# Binding a strand edge on an acetyltransferase

The edge of a β-sheet offers backbone hydrogen bonds to almost any strand, so a binder has to find its specificity in side chains. On this acetyltransferase from the Terrabacteria group, that means accommodating greasy, polar and charged residues side by side.

Target sequence: MSIVISYTTDIGDLAVDDLAGFFVGWPKPPSAAQHLAVLRGSYRVVIARAEGQVAGFVNMISDGVLTAFIPWLEVRPEYQGQGMGTELMRRIVAEASHLYSIDLTCDESLRPYYERLGMAALTGMGLRNRDACG

Starting minibinder, 67 residues: DEDEDLREALRAAIRLAHDALADLSDGSDATTTFVYVGKDGNTPYTVTARFRQKGNDATIELTIERN

Computed backbone of the complex, before any changes:
Amino acid sequence: MSIVISYTTDIGDLAVDDLAGFFVGWPKPPSAAQHLAVLRGSYRVVIARAEGQVAGFVNMISDGVLTAFIPWLEVRPEYQGQGMGTELMRRIVAEASHLYSIDLTCDESLRPYYERLGMAALTGMGLRNRDACG
Amino acid sequence: DEDEDLREALRAAIRLAHDALADLSDGSDATTTFVYVGKDGNTPYTVTARFRQKGNDATIELTIERN
Repeated sequence: MSIVISYTTDIGDLAVDDLAGFFVGWPKPPSAAQHLAVLRGSYRVVIARAEGQVAGFVNMISDGVLTAFIPWLEVRPEYQGQGMGTELMRRIVAEASHLYSIDLTCDESLRPYYERLGMAALTGMGLRNRDACG
Repeated sequence: DEDEDLREALRAAIRLAHDALADLSDGSDATTTFVYVGKDGNTPYTVTARFRQKGNDATIELTIERN
């Protein structure tokens, strides 16, 4: 039995149908079209594929000079717990080695995960407009 | 039953392959082979992982064979 997993940064061939089914468990998830538009508007993206199908992604927004933020890291349920999310993070952080800061927010349950990646916990403030998704 | 053991071996192989990829220093191509023993402690699998890296991209090709 064999499987091929790949990590790529070029999203020029990405289509809406490749992105269906992400954001599992969100009350009102972004549409696949919104998802694609988010990736296309990002400073950096890393895409994980398994057997040619998109299995996970991470994106980064940045001024390109000093600061970056990682809004989303997602791995499809069937590939969770297998190191894909960590490899996505490692690769996108490497894409930004020239920047002063890389920040993100996460649920408290994920704090130990990001601390193991070398990130420090900070106080964050958020404002959400959930009607913007869909 | 044998299908579930193979699926679990695949998941473990993927985890081990990612650990190995993280240890590659410079984006070199590499091949590593390791043995994964199933949950029963008696079912060995030979796992071959081939890593190819180009620029910011990478590929992991995993092959799993029951011994």

The binder's third strand pairs with the target's first, while its first helix lies across target I3, I5 and the stretch from Q82 to E87. Residues below are the binder's unless marked as the target's. Every structure and effect on binding here is a computational prediction, not a measurement.

## The helix face and the paired strand

Q: How does predicted affinity change with R15E, H18R and A58G?

A: It falls sharply, and the binder has no reliable pose. In the starting design, H18 hydrogen-bonds to target Y7 and the backbone of target Q82, and nestles against target G83, M84 and E87. A long arginine may not fit there, though reversing a charge at 15 or loosening the strand with glycine could also hurt.

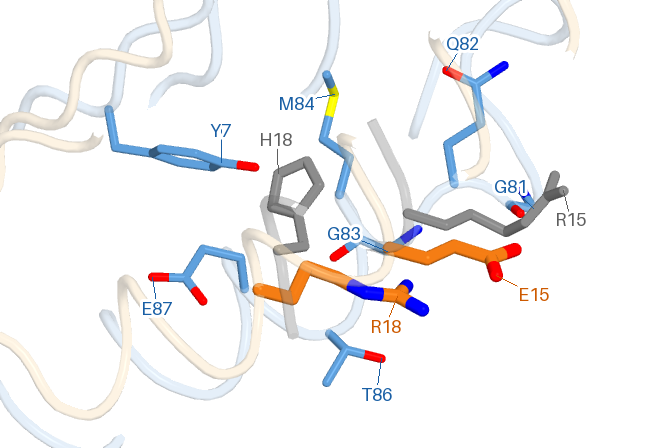
H18R and R15E, laid onto the earlier pose near target Y7, Q82 and E87, with old side chains gray, new ones orange and target residues blue. In every panel, a dashed line is a polar contact in that particular model; the discussion ignores those that don't recur across predictions.

Q: What do R11W, L21F and D57G do to affinity?

A: They lower it, by prediction. W11 reaches past target Q82 to target E78 and Y79, but F21 loses the contact with target E87, and G57 gives up a hydrogen bond to the backbone of target T9. The added aromatic contact apparently cannot compensate.

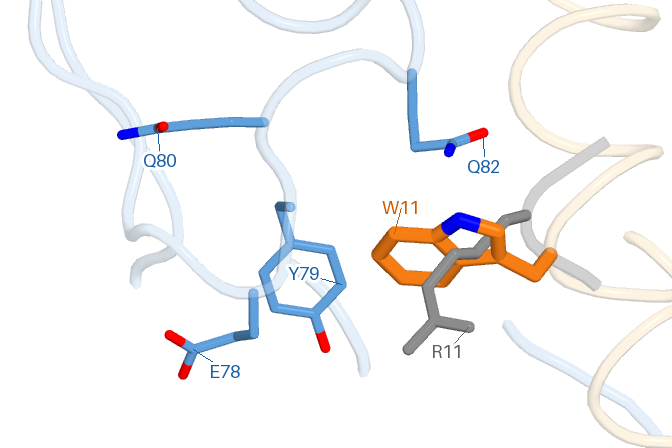
R11W beside target E78, Y79 and Q82.

Q: What happens when H18M, D57H and I60Y are introduced?

A: Predicted affinity drops steeply, leaving no trustworthy pose. Methionine cannot reproduce histidine's hydrogen bonds, and tyrosine may crowd the strand near target I5, but the causes cannot be separated.

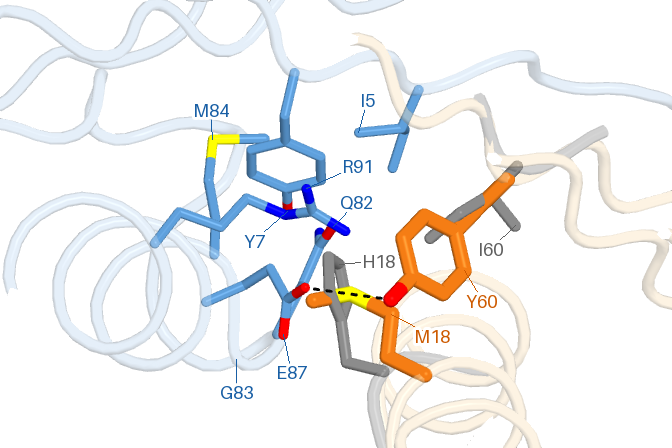
H18M and I60Y near target I5, Y7 and E87.

Q: Is the I60R, L62V variant an improvement?

A: No, it is a large predicted step backward, again without a dependable pose. I60 and L62 pair with the backbone of target I5 and I3, respectively. A charge and a shorter side chain plausibly suit these greasy neighbors poorly.

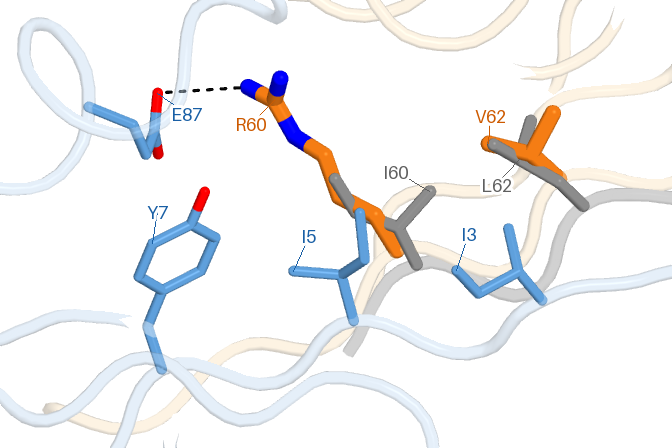
I60R and L62V near target I3, I5 and Y7.

Q: Does binding get worse or better with L62I and T63D?

A: Better, the prediction says, and this becomes the working design. I62 keeps leucine's backbone pairing and packing with target I3, while D63, like threonine, only grazes target M1 and S2. The contacts don't explain the gain, though isoleucine's preference for strands might contribute.

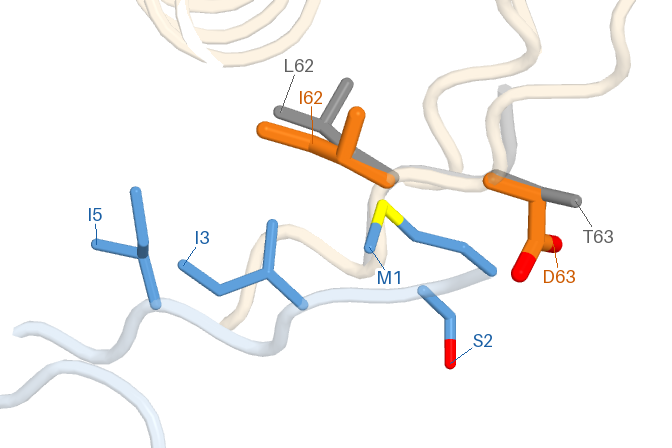
L62I and T63D alongside target M1, S2, I3 and I5.

Q: Would I14M and I60V make this binder worse or better?

A: Much worse, as modelled. M14 still meets target I5 and Q82 but loses target Y79, and V60 keeps its backbone bond to target I5. With the pairing intact, the loss may reflect side-chain fit: methionine is floppier than isoleucine, and valine is smaller.

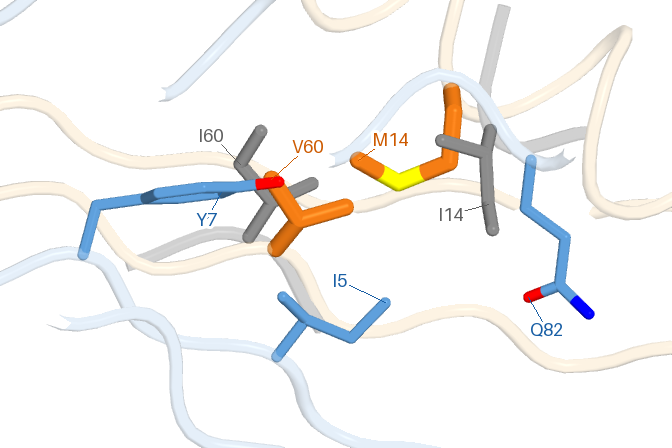
I14M and I60V near target I5, Y7 and Q82, with the old binder laid onto the new pose.

Q: How does predicted affinity respond to R11Y and D57Q?

A: It falls a long way. Y11 rests on target Q82 as arginine does. Q57 still touches target T8 but loses the hydrogen bond to target T9's backbone, and neighboring N56 switches its own from target E95 to target T9. Short aspartate may be better shaped to organize this corner.

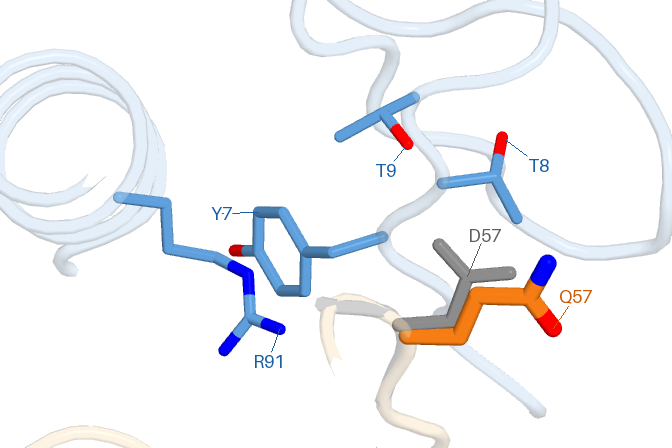
D57Q near target Y7, T8, T9 and R91.

Q: What do R15N, L21Q and I62L do to affinity?

A: They lower predicted affinity greatly. N15 and L62 preserve their positions' contacts, whereas Q21 only brushes target E87, where leucine sits against it. Both the polar swap at 21 and the return to leucine at 62 are plausible causes.

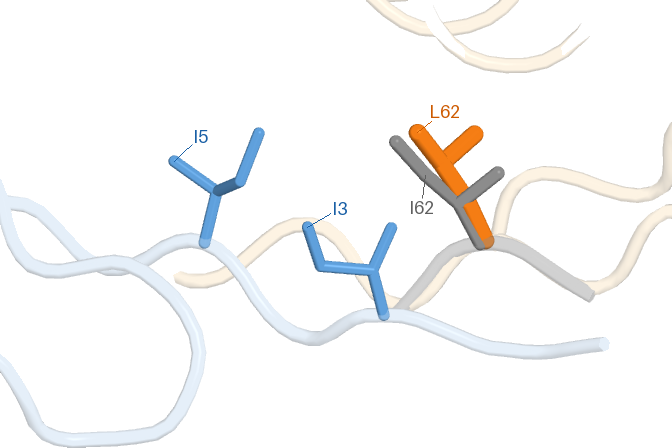
I62L beside target I3 and I5.

## The strand's ends, nearby loops and core

Q: What happens when L6E, N56K and I64V go in?

A: Predicted affinity rises, and all three edits join the working design. K56 replaces asparagine's hydrogen bond to target E95 with a salt bridge and leans on target T9, despite the like charge of target R44 nearby. V64 adds packing against target M1, which E6 still touches. The salt bridge is an appealing explanation, but it is not tested alone.

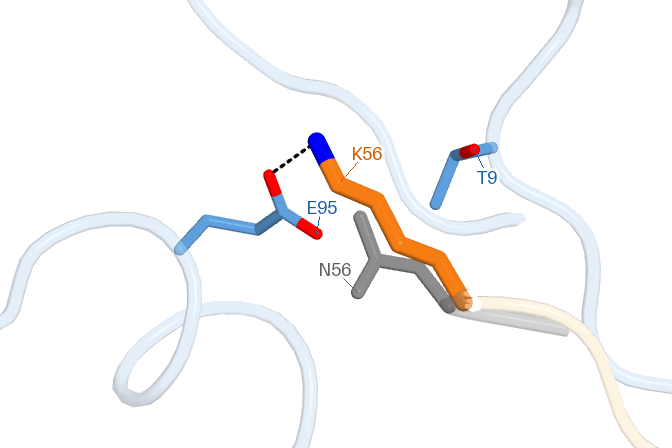
N56K with target T9 and E95.

Q: Do H18D, A58S and I62V improve on the working design?

A: No, predicted binding is far weaker, and the binder cannot be placed with confidence. Aspartate would put a negative charge near target E87 and remove the ring that sits against target Y7. The strand edits may add to the damage.

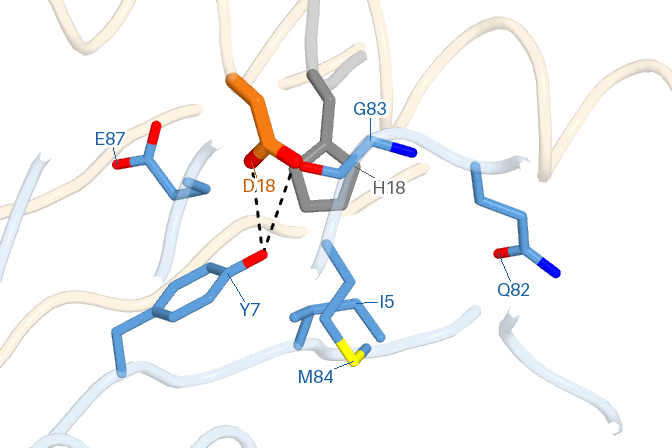
H18D among target Y7, Q82, M84 and E87.

Q: Is binding worse or better with G38A and E61R?

A: Most likely neither, by prediction, so the working design stays. Position 38 makes no lasting target contact, and R61 lies against target V4 just as glutamate does. That contact seems indifferent to charge.

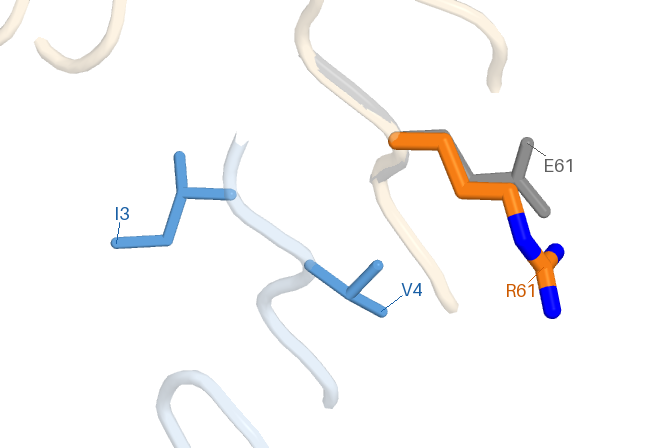
E61R beside target I3 and V4.

Q: Would L10V and I60L weaken or strengthen binding?

A: They are expected to weaken it. V10 touches target M1 in place of target I3, while L60 keeps its backbone pairing. Elsewhere, H18 loses target M84, E6 loses target M1, and a salt bridge from D26 to target R90 disappears. Even conservative swaps may shift how the helix sits.

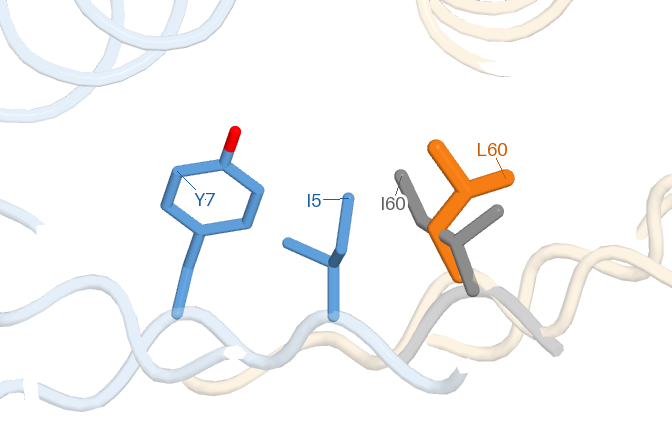
I60L beside target I5 and Y7.

Q: Which way does predicted affinity move with D29T and K54E?

A: It falls. Neither position holds a target contact before or after, so the effect is presumably indirect. Q53 gains a hydrogen bond to target R91, while D26 loses its bridge to target R90.

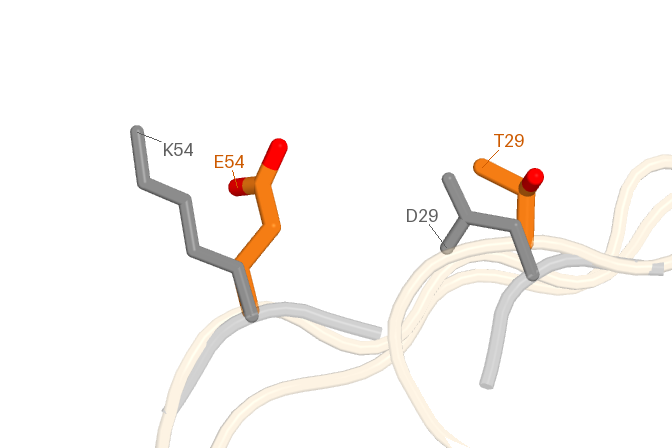
D29T and K54E, with no target residue close enough to draw.

Q: What do R11P, R15Y and D57W do to affinity?

A: They cut computed affinity heavily. P11 and Y15 still meet target Q82, but proline tends to disrupt helices. W57 loses the hydrogen bond to target T9, and K56's backbone lets go of target R91, suggesting a disturbed corner.

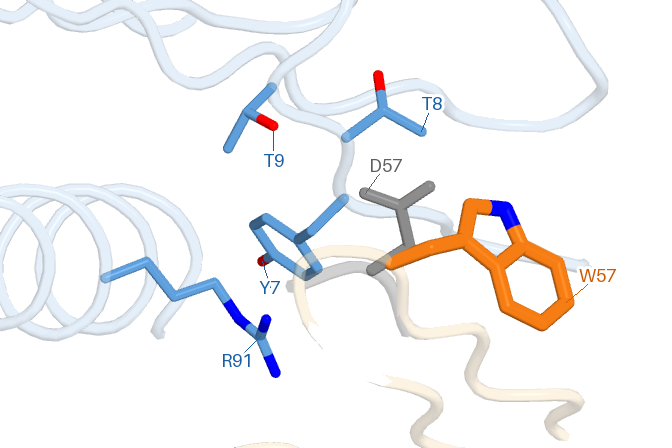
D57W near target Y7, T8, T9 and R91.

Q: What happens with E6W, R11D and V64W?

A: Predicted affinity declines. W6 stays on target M1, D11 gains a hydrogen bond to target Q82, and W64 spreads over target M1, S2 and I3. Yet H18, K56 and E61 lose their packing against target M84, T9 and V4, respectively. Bulk at one end may unseat the rest.

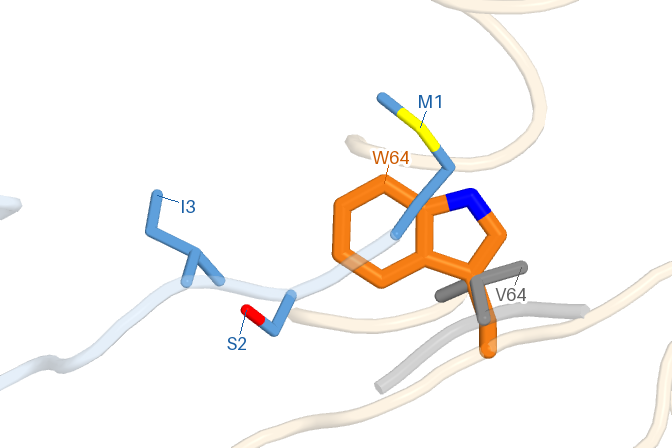
V64W against target M1, S2 and I3.

Q: Is the E6M, H18Y variant an improvement?

A: No, it is a major predicted setback. M6 still touches target M1, and Y18 keeps a hydrogen bond to target Y7. But Y18 loses the bond to target Q82's backbone and the packing against target Y7 and E87, while L21, I62 and V64 also lose packing. The larger ring probably fits poorly.

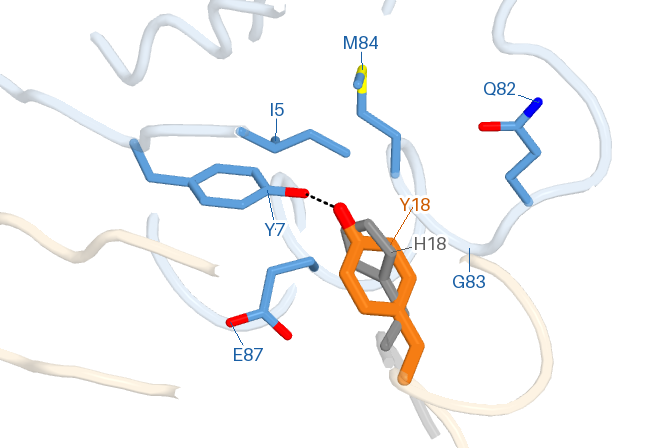
H18Y among target Y7, Q82, M84 and E87.

Q: Does binding get worse or better with D23K, Y45F and V64I?

A: Neither, as far as the prediction shows, and the working design stays. Position 23 remains out of steady contact, F45 loses a faint touch on target M1, and I64 keeps valine's contacts. This hints that I64V is not the main source of the earlier gain.

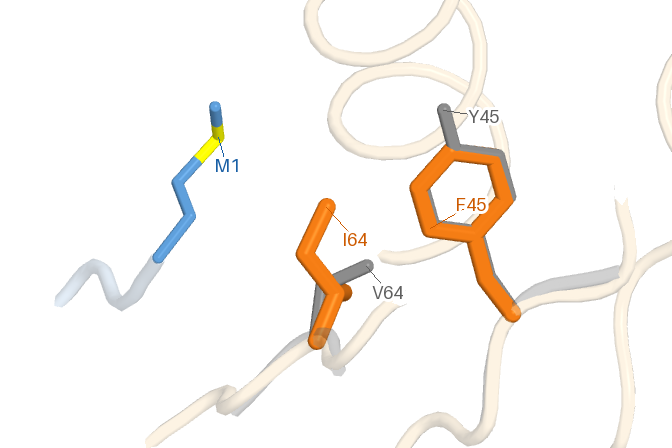
V64I and Y45F near target M1.

## The whole interface

The best design overall carries L6E, N56K, L62I, T63D and I64V. It is predicted to bind better than the start, with a confidently modelled interface.

Final sequence: DEDEDEREALRAAIRLAHDALADLSDGSDATTTFVYVGKDGNTPYTVTARFRQKGKDATIEIDVERN

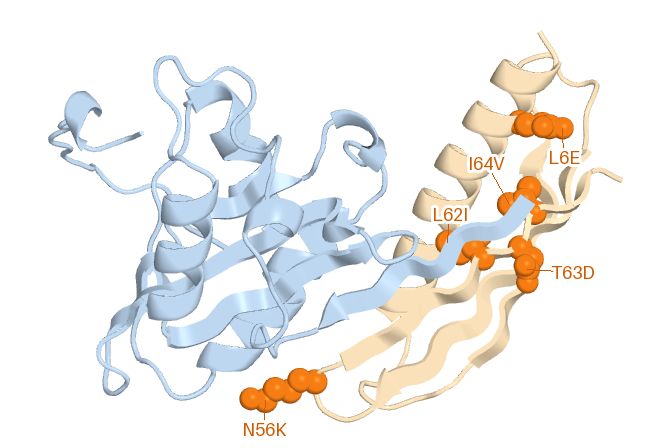
The final complex, with the target pale blue, the binder pale orange and side chains that differ from the start as orange spheres.

The predictions favor a strand whose A58, I60, I62 and V64 pair with the backbone of target Y7, I5, I3 and M1. Isoleucine looks best at 60 and 62, while valine or isoleucine serves at 64. At the strand's start, they favor aspartate at 57 to bond with target T9's backbone, and lysine at 56 facing target E95. Position 61 tolerates either charge.

On the helix, they favor histidine at 18, a compact ring bridging target Y7 and Q82. It is supported by aliphatic L10, I14 and L21, and by arginines at 11 and 15 against target Q82. Beyond the helix, D26 pairs with target R90.

Because every variant combines edits, these preferences are inferences. Still, every variant that replaces H18, D57 or I60 is predicted to bind worse. The predictions argue against disturbing those positions, shrinking 62 to valine, or adding large aromatics simply to touch more of the target.